# A nanobody against a DUF1993 domain-containing protein

An arginine on a strand, next to a phenylalanine and a pair of glycines, marks this site on the DUF1993 domain-containing protein of Paraburkholderia panacisoli. Its side chain offers a positive charge and a long hydrocarbon stem.

Target sequence: MVFSLYDVSIPVMIRGLGIMSQYFEQASAFAAENNINPTVLVEARLAPDMLPLAGQVQRASDNAKGAIERLTGREMPSFPDNETTFADLQDRIKKTISLLEAVKPDEIKDSEDLHVEMRFGGVDNVLRRDTYALTFLLPSFFFHVTTMHNILRHNGLKIGKVDYIGALTRVEA

Starting nanobody: QVQLQESGGGLVQPGGSLRLSCAASGSISSIDTLGWYRQPPGKQREWVATISFKDKLDYADSVKGRFAISRDNAKNTVYLQMNDLKPEDTAVYYCNAKGDSFNSWGQGTQVTVSS

Modelled complex:
């Protein structure tokens, strides 16, 4: 079995964004049941110098858009960080998923001669595409998904690893 | 940390022009995107324009053709040239810098468009 760069990036991030979308459905129900203003959750953060819930979604979205640009060469639209509600953030997730779904597998070539240029930690980097995908993209994307999970868990949502992993595609018995 | 300081606001007549400046300091190498937002009186803050470190420019529809964002990397400064100003452009204008792990704001500069 051989995985392409497409296989380890595009559908993986679609799945992760889907988990974030499910978390907003759960957060909305939780806020309604407990008479909590949803803005409290949108602005919640684990530490003063960490991004709030909205920022975690925004950065996961940016990671996905950046991956499309770097792996396909397409230009992606700019998404300003102006979301203030669960509905705004859900709309951003839906738009991001739509961008990912438009990518076809043959647009992402597995050539070792193709590189990714990116700036991280104040340093310009030139990476192989597989190094970019496995050591930066996926860890960075799931850092933000996990941080969203932990912000919501810290604020009382009864979510756990089963919710984070999501439904598994099982082999038929 | 990134610190941002806006300047250039003021009172201007309809149809006039202003140029806003925003000086960035601190961990400026970590900035991916610089931008301008504004908060009209009694309204929520709204996006105006952004410029990426690769100089991709984006504008809100309400300001396209009238406003221009630019930057001077030697001075670590972003500018907003505002032309053909209208009363609805009256707002506190905020400079914004964002990166992978941060989203920093200036304290704002008042722009008032009034006859």
């Amino acid at each position: 079995m051989v995985f392409s760069l497409y296989d380890v990036s595009i559908p993986v991030m679609i799945r992760g964004l889907g988990i974030m979308s499910q978390y907003f459905e759960q957060a909305s129900a939780f806020a309604a049941e407990n008479n909590i203003n949803p803005t409290v959750l949108v602005e919640a953060r684990l530490a003063p110098d960490m991004l709030p819930l909205a920022g975690q979604v925004q950065r996961a979205s940016d990671n996905a858009k950046g991956a499309i640009e770097r792996l396909t060469g397409r230009e992606m639209p700019s998404f300003p960080d102006n979301e203030t509600t669960f509905a705004d953030l859900q709309d951003r997730i839906k738009k991001t998923i739509s961008l990912l779904e438009a990518v076809k597998p043959d647009e992402i070539k597995d050539s070792e001669d193709l590189h990714v240029e990116m700036r991280f930690g104040g340093v310009d980097n030139v990476l192989r595409r597989d190094t970019y995908a496995l050591t930066f993209l996926l860890p960075s994307f799931f850092f933000h998904v996990t941080t969203m999970h932990n912000i919501l868990r810290h604020n009382g949502l009864k979510i756990g690893k089963v919710d984070y992993i999501g439904a598994l595609t099982r082999v038929e018995a | 940390q990134v610190q941002l300081q806006e300047s250039g606001g003021g009172l201007v007549q309809p149809g006039g022009s202003l140029r806003l400046s925003c000086a960035a300091s601190g961990s400026i190498s970590s900035i991916d995107t610089l931008g301008w937002y504004r908060q009209p009186p009694g309204k929520q803050r709204e996006w105006v324009a952004t410029i990426s470190f690769k100089d991709k420019l984006d504008y809100a529809d309400s300001v396209k053709g009238r406003f221009a964002i630019s930057r001077d990397n030697a001075k670590n400064t972003v500018y907003l040239q505002m032309n053909d100003l209208k009363p609805e452009d009256t707002a506190v204008y905020y400079c914004n810098a964002k990166g992978d792990s941060f989203n920093s704001w200036g304290q704002g500069t008042q722009v008032t468009v009034s006859s």

All structures and outcomes here are computed, and none is checked by experiment. Numbering is sequential along each chain and follows no antibody scheme. Mutations are always in the binder, and each mutant is built on and compared with the reference, the best design so far.

## CDR3 and its neighbors

Would D58N+G99S+D100E+S101V likely compromise the binder's hold? D58 rests against target S78, the G99 backbone hydrogen-bonds to target R59, and D100 and S101 only graze the surface.

Yes, severely, by prediction. The mutant has no reliable placement on the target. All three CDR3 side chains grow, which may crowd the loop, but no single mutation can be blamed.

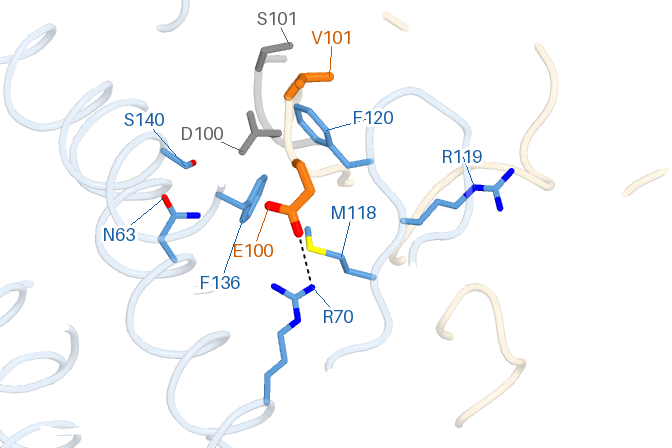
D100E and S101V near target N63, F120 and S140, with old side chains gray, new ones orange and target residues blue. These views use one predicted model apiece and draw its polar contacts as dashes; the text follows the consensus of the predictions, so the two can differ.

Is the predicted effect of S29I+F53W+K98R+D100Q enhancing, neutral or detrimental? S29 contacts target R119 and G122, F53 leans on R119, K98 forms salt bridges with target D62 and D81, and D100 sits loosely near target F120.

About neutral, so the reference stays. R98 keeps the salt bridges, W53 also reaches target M118, Q100 meets F120, and I29 trades a backbone hydrogen bond with R119 for one with G122. The G99 bond to target R59 disappears, so gains and losses may cancel.

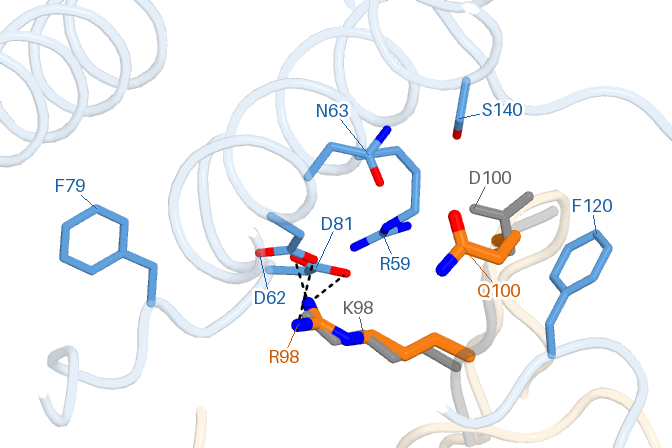
K98R and D100Q near target R59, D62, D81 and F120.

Is binding impaired by K56T+D58N+D100E+S101V? K56 hydrogen-bonds to the backbone of target M76, D58 touches target S78, and the CDR3 pair makes only glancing contact.

Yes, greatly, in the prediction, and the pose becomes uncertain. Three mutations are shared with the first mutant, so keeping G99 is not enough to rescue them.

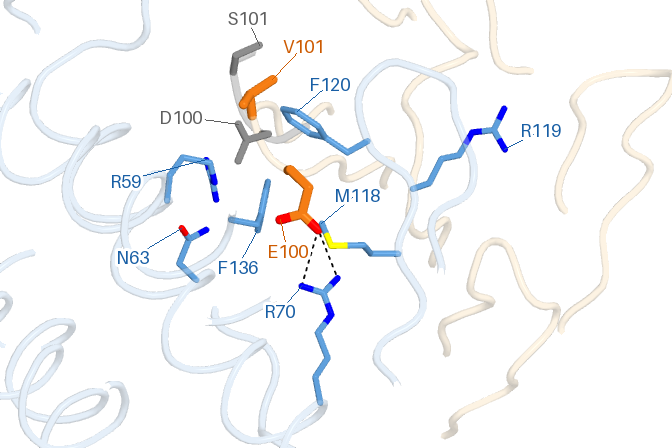
D100E and S101V near target R59, N63 and F120.

If the binder carried S30N+G99L+D100E+N103L, would its predicted binding get stronger? G99 bonds to target R59, while S30, D100 and N103 skim target G122, F120 and L51, respectively.

No, it would weaken sharply, with no dependable pose. Leucine may not fit where glycine lets the backbone approach R59, although the recurring D100E is also suspect.

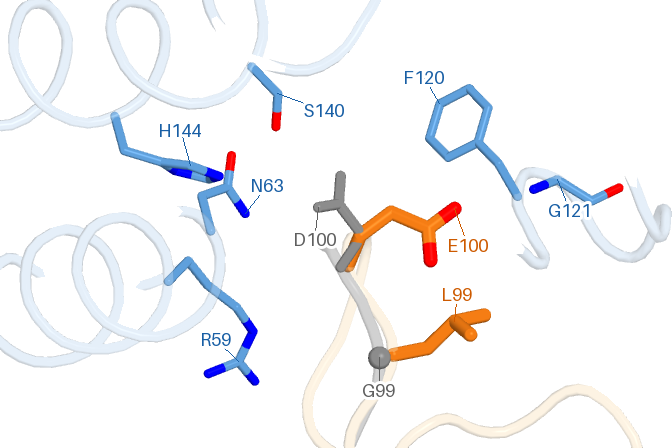
D100E and G99L overlaid on the reference pose, near target R59, F120 and H144.

Would S29E+K98T+D100S+F102I be expected to raise or lower binding? S29 and F102 hydrogen-bond through their backbones to target R119 and R59, K98 pairs with target D62 and D81, and D100 makes little contact.

Lower it, and by a lot. The model cannot settle on a complex. Threonine has neither lysine's reach nor its charge, so lost salt bridges are one plausible cause.

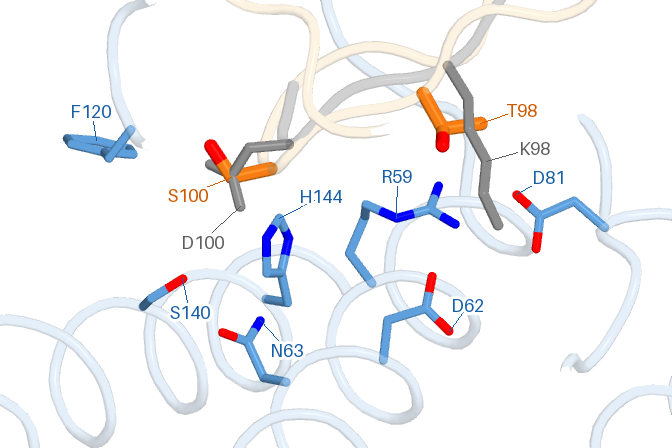
D100S and K98T near target R59, D62 and D81.

Would D100Q+S101L likely loosen the binder's grip? D100 brushes target F120 and nearby residues, and S101 brushes target D49 and L51.

Yes, it likely would, and the placement is unreliable. D100Q appears in the neutral mutant, which casts suspicion on the bulky leucine, though the accompanying mutations differ.

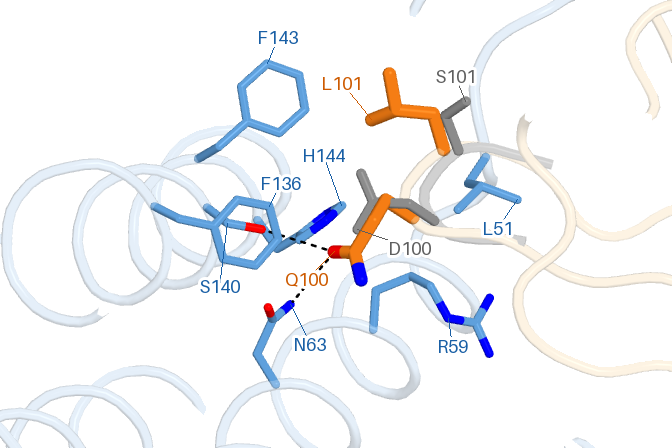
D100Q and S101L near target L51, F143 and H144.

How would F53I+K54S+K98R+D100Q be classed for predicted affinity? F53 lies against target R119, K98 bridges to target D62 and D81, and K54 and D100 graze target E117 and F120.

As detrimental, with no trustworthy pose. The neutral mutant tolerates K98R+D100Q, so losing the ring at 53 or the charge at 54 may be responsible.

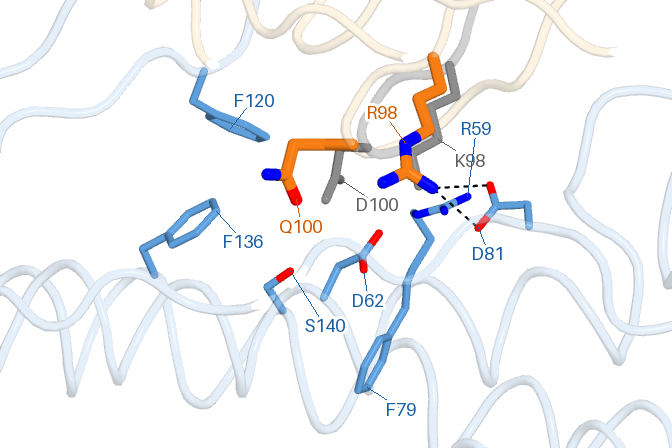
K98R and D100Q near target D62, D81 and F120.

Does F53W+K98R+G99E+N103Q impair binding? F53 touches target R119, K98 pairs with target D62 and D81, G99 bonds to target R59, and N103 skims target L51.

Yes, heavily, according to the model, which finds no firm arrangement. F53W and K98R are tolerated earlier, and every mutant replacing G99 fares badly, hinting that this position has little room.

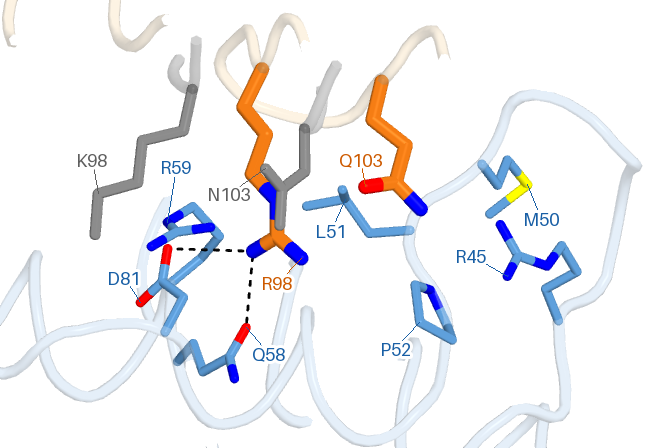
K98R and N103Q near target L51, R59 and D81.

## The target's strand and glycine loop

With I28V+S29N+S30H+S101D, would predicted binding get stronger? I28 has no steady partner, S29 contacts target R119 and G122, S30 grazes G122, and S101 grazes target D49 and L51.

Yes, it would, and this mutant becomes the reference. N29 keeps serine's contacts, H30 settles against target G121, V28 stays clear and D101 remains peripheral. Glycine leaves its backbone exposed to a flat ring, so H30 may help, though it is not tested alone.

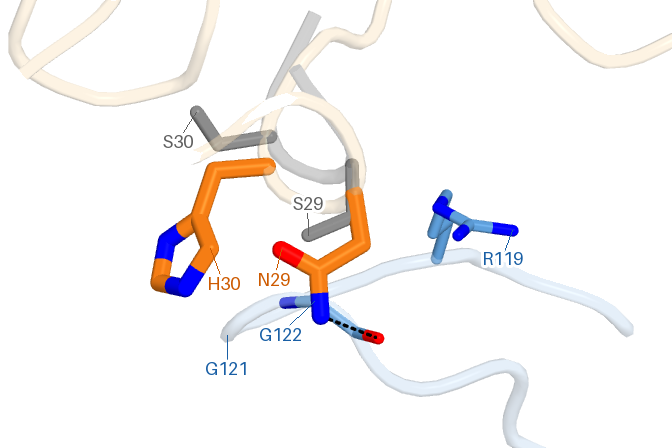
S29N and S30H beside target R119, G121 and G122.

Should K54R+D100V raise or lower modelled binding? In the new reference, K54 forms a salt bridge with target E117 and D100 rests on target F120.

Lower it substantially, leaving the pose unresolved. Arginine preserves the charge at 54, so the branched, nonpolar valine seems the likelier problem.

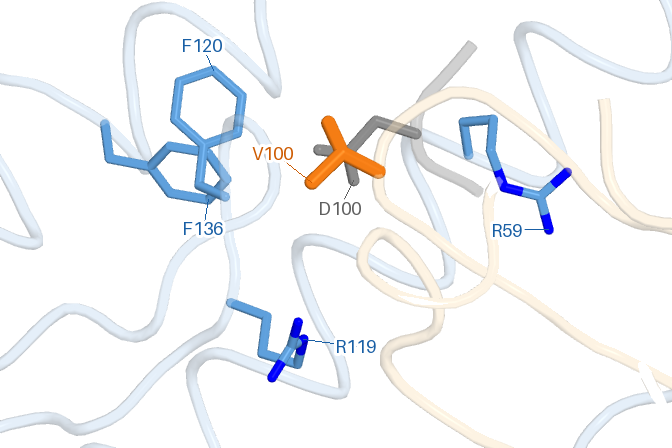
D100V near target R59, R119 and F120.

Would D32E+F53P+D100G+F102Y likely compromise the interface? D32 skims target R119, F53 leans on it, D100 touches target F120, and the F102 backbone bonds to target R59.

Yes, a large loss is predicted, without a credible pose. Proline restricts the backbone and glycine frees it, so both CDR2 and CDR3 may change shape while losing contacts.

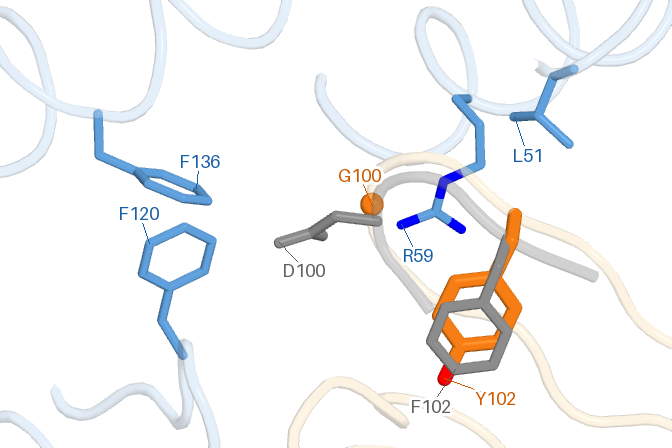
D100G and F102Y near target L51, R59 and F120.

Is F53Y+F102W computed to be enhancing, neutral or detrimental? F53 lies along target R119, and F102 makes a backbone hydrogen bond to target R59.

Enhancing, and both mutations enter the reference. Y53 keeps the ring contact and adds a hydrogen bond to the R119 backbone, plausibly through its hydroxyl, while W102 retains the R59 bond. Binder Q44, D100 and N103 gain contacts with target T84, R59 and L51, respectively. Either mutation could be responsible.

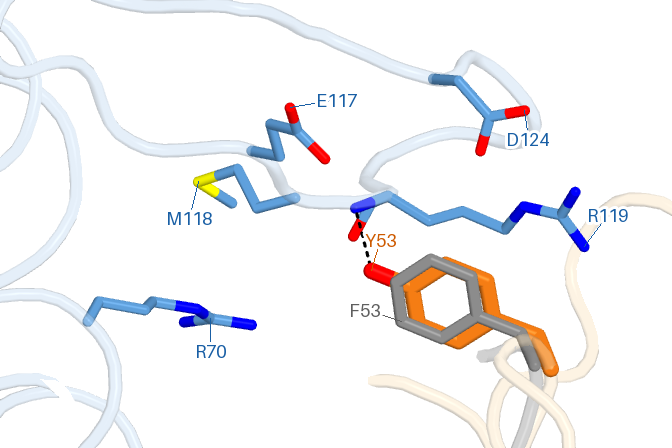
F53Y near target E117, M118 and R119.

Is predicted binding impaired by N29F+Y53F? N29 and Y53 touch target G122 and R119, respectively, each hydrogen-bonding to its partner's backbone.

Yes, it is impaired. Both bonds vanish, as does one from binder D58 to target S78, although F29 makes a backbone bond to R119 and F53 still touches it. Polar tips seem useful against this exposed backbone.

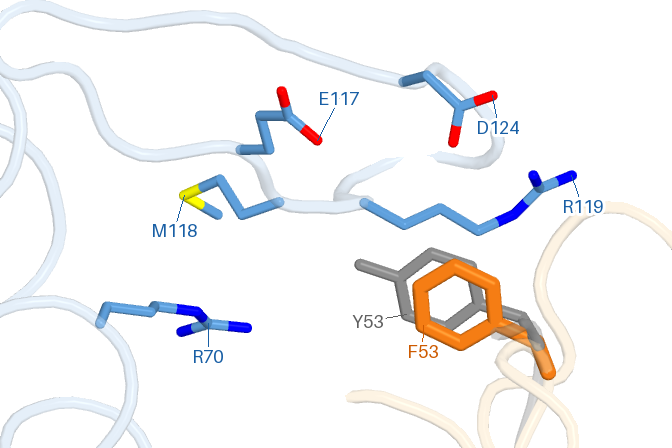
Y53F near target E117, M118 and R119.

If the binder carried N29V+I31D+D32E+K98R, would it be expected to bind more strongly? N29 bonds to target G122, I31 and D32 graze target R119, and K98 pairs with target D62 and D81.

No, far more weakly. D31 gains hydrogen bonds to target G121 and G122, and R98 keeps the salt bridges. However, V29 and E32 make little or no contact, binder H30 leaves the glycines, and G99 loses target R59. New bonds apparently fail to repay the disturbed fit.

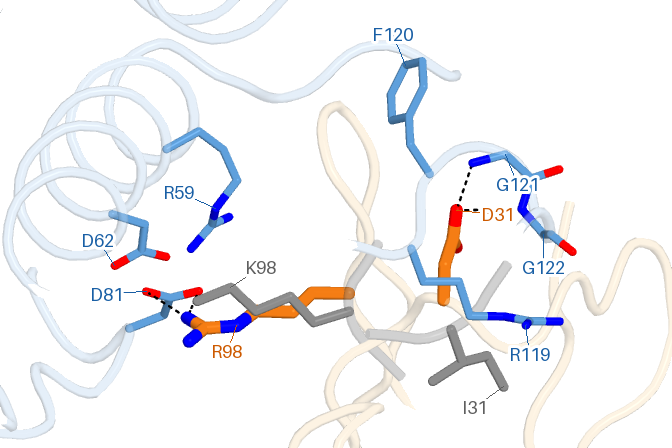
K98R and I31D near target D62, D81, R119 and G121.

## The flanks of the site

Would D32R+L57I+D58H+N103Q be expected to raise or lower binding? D32 grazes target R119, L57 has no steady partner, D58 bonds to target S78, and N103 contacts target L51 and R59.

Raise it, most likely, making this the reference. The pose shifts: R32 bonds to the R119 backbone, H58 keeps S78 and adds target P80, and Q103 keeps L51 while pairing backbones with target D49. I57 still has no partner. These gains may outweigh the contacts lost by binder Y37, Q44 and K56, and the positive charges of R32 and K54 near target R70.

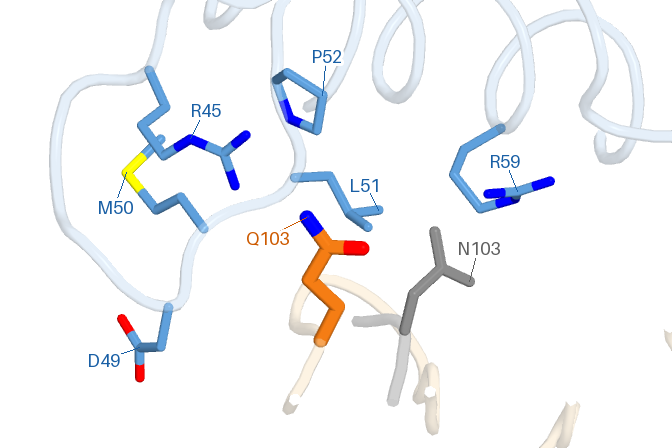
N103Q near target D49, L51 and R59.

Would N29Y+K98I+D100P+D101N likely weaken the hold? N29 bonds to target R119 and G122, K98 contacts target L51 and D81, D100 contacts target F120 and G121, and D101 now touches target F143.

Yes, a steep drop is predicted, and the placement is uncertain. Isoleucine cannot form the D81 salt bridge, and proline may distort CDR3.

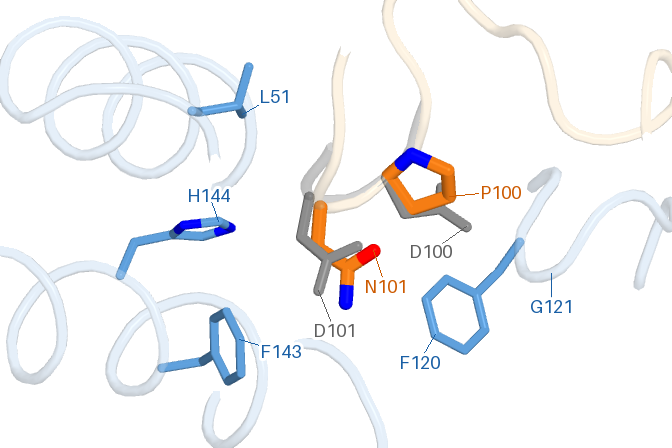
D100P and D101N overlaid on the reference pose, near target F120, G121 and F143.

How does N29T+Y53S affect predicted affinity? N29 hydrogen-bonds to target R119 and G122, and Y53 rests on R119.

Detrimentally. T29 touches G122 without those bonds, and S53 has no steady contact. Binder R32 leaves R119 for target R59 and D62, and D100 loses its bond to target G121. The shorter side chains probably leave the strand poorly held.

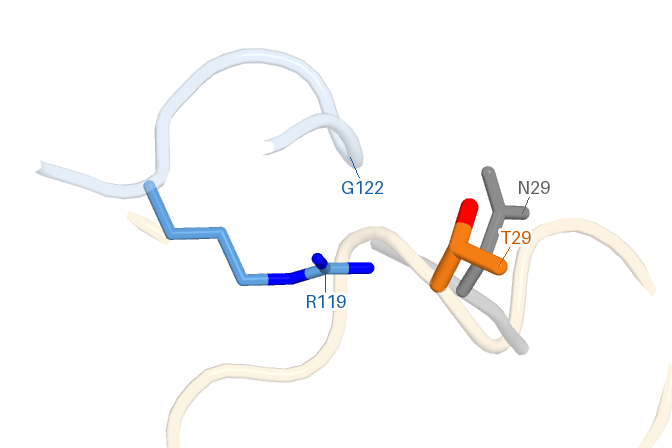
N29T beside target R119 and G122.

Does R32Y+H58T impair modelled binding? R32 bonds to the target R119 backbone and lies near target R70, while H58 contacts target S78 and P80.

Yes, it does. Y32 keeps the bond and removes the like-charge pairing, but T58 hardly reaches either partner. Binder Y37 regains target D81, while D100 loses its bond to target G121. The missing histidine ring is a plausible cause.

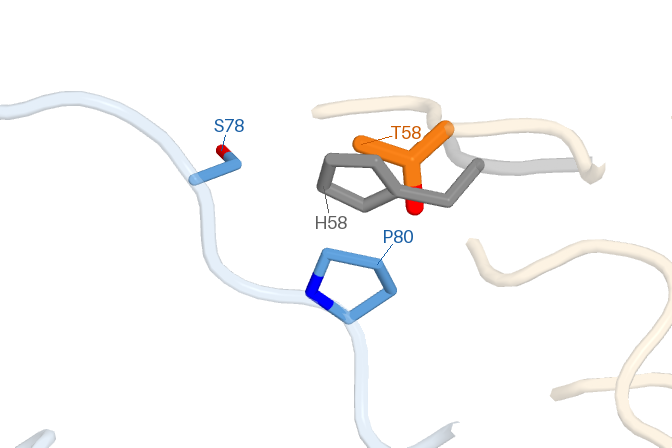
H58T beside target S78 and P80.

## What the target wants

The best design combines I28V+S29N+S30H+S101D, F53Y+F102W and D32R+L57I+D58H+N103Q. It is predicted to bind far better than the start, with a confidently modelled interface.

Final sequence: QVQLQESGGGLVQPGGSLRLSCAASGSVNHIRTLGWYRQPPGKQREWVATISYKDKIHYADSVKGRFAISRDNAKNTVYLQMNDLKPEDTAVYYCNAKGDDWQSWGQGTQVTVSS

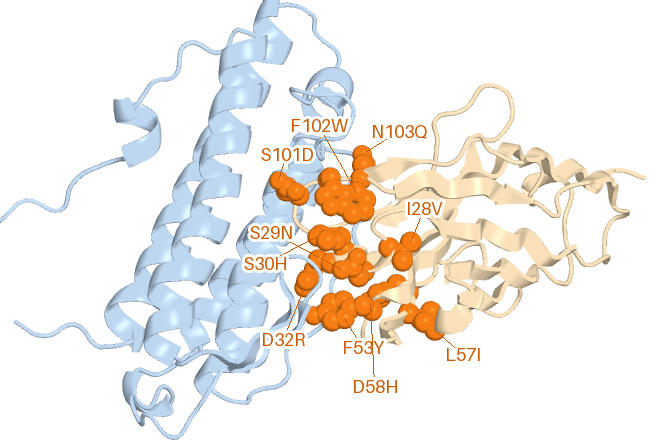
The whole final complex, with the target pale blue, the binder pale orange and side chains that differ from the start as orange spheres.

Along target R119 to G122, the predictions favor an aromatic ring at binder position 53, with tyrosine in the best design, and backbone hydrogen bonds from N29, R32 and D100. H30 covers the glycines, and D100 also rests on target F120.

Elsewhere, they favor a long positive side chain at binder 98 for target D81, and histidine at 58 for target S78 and P80. Binder W47 lies against target P80 and N82, D101 against F143, and Q103 against L51.

The predictions discourage replacing G99 or D100, losing the ring at 53 or the charge at 98, and placing valine or leucine at 101. Because mutations always come in groups, each of these preferences is an inference.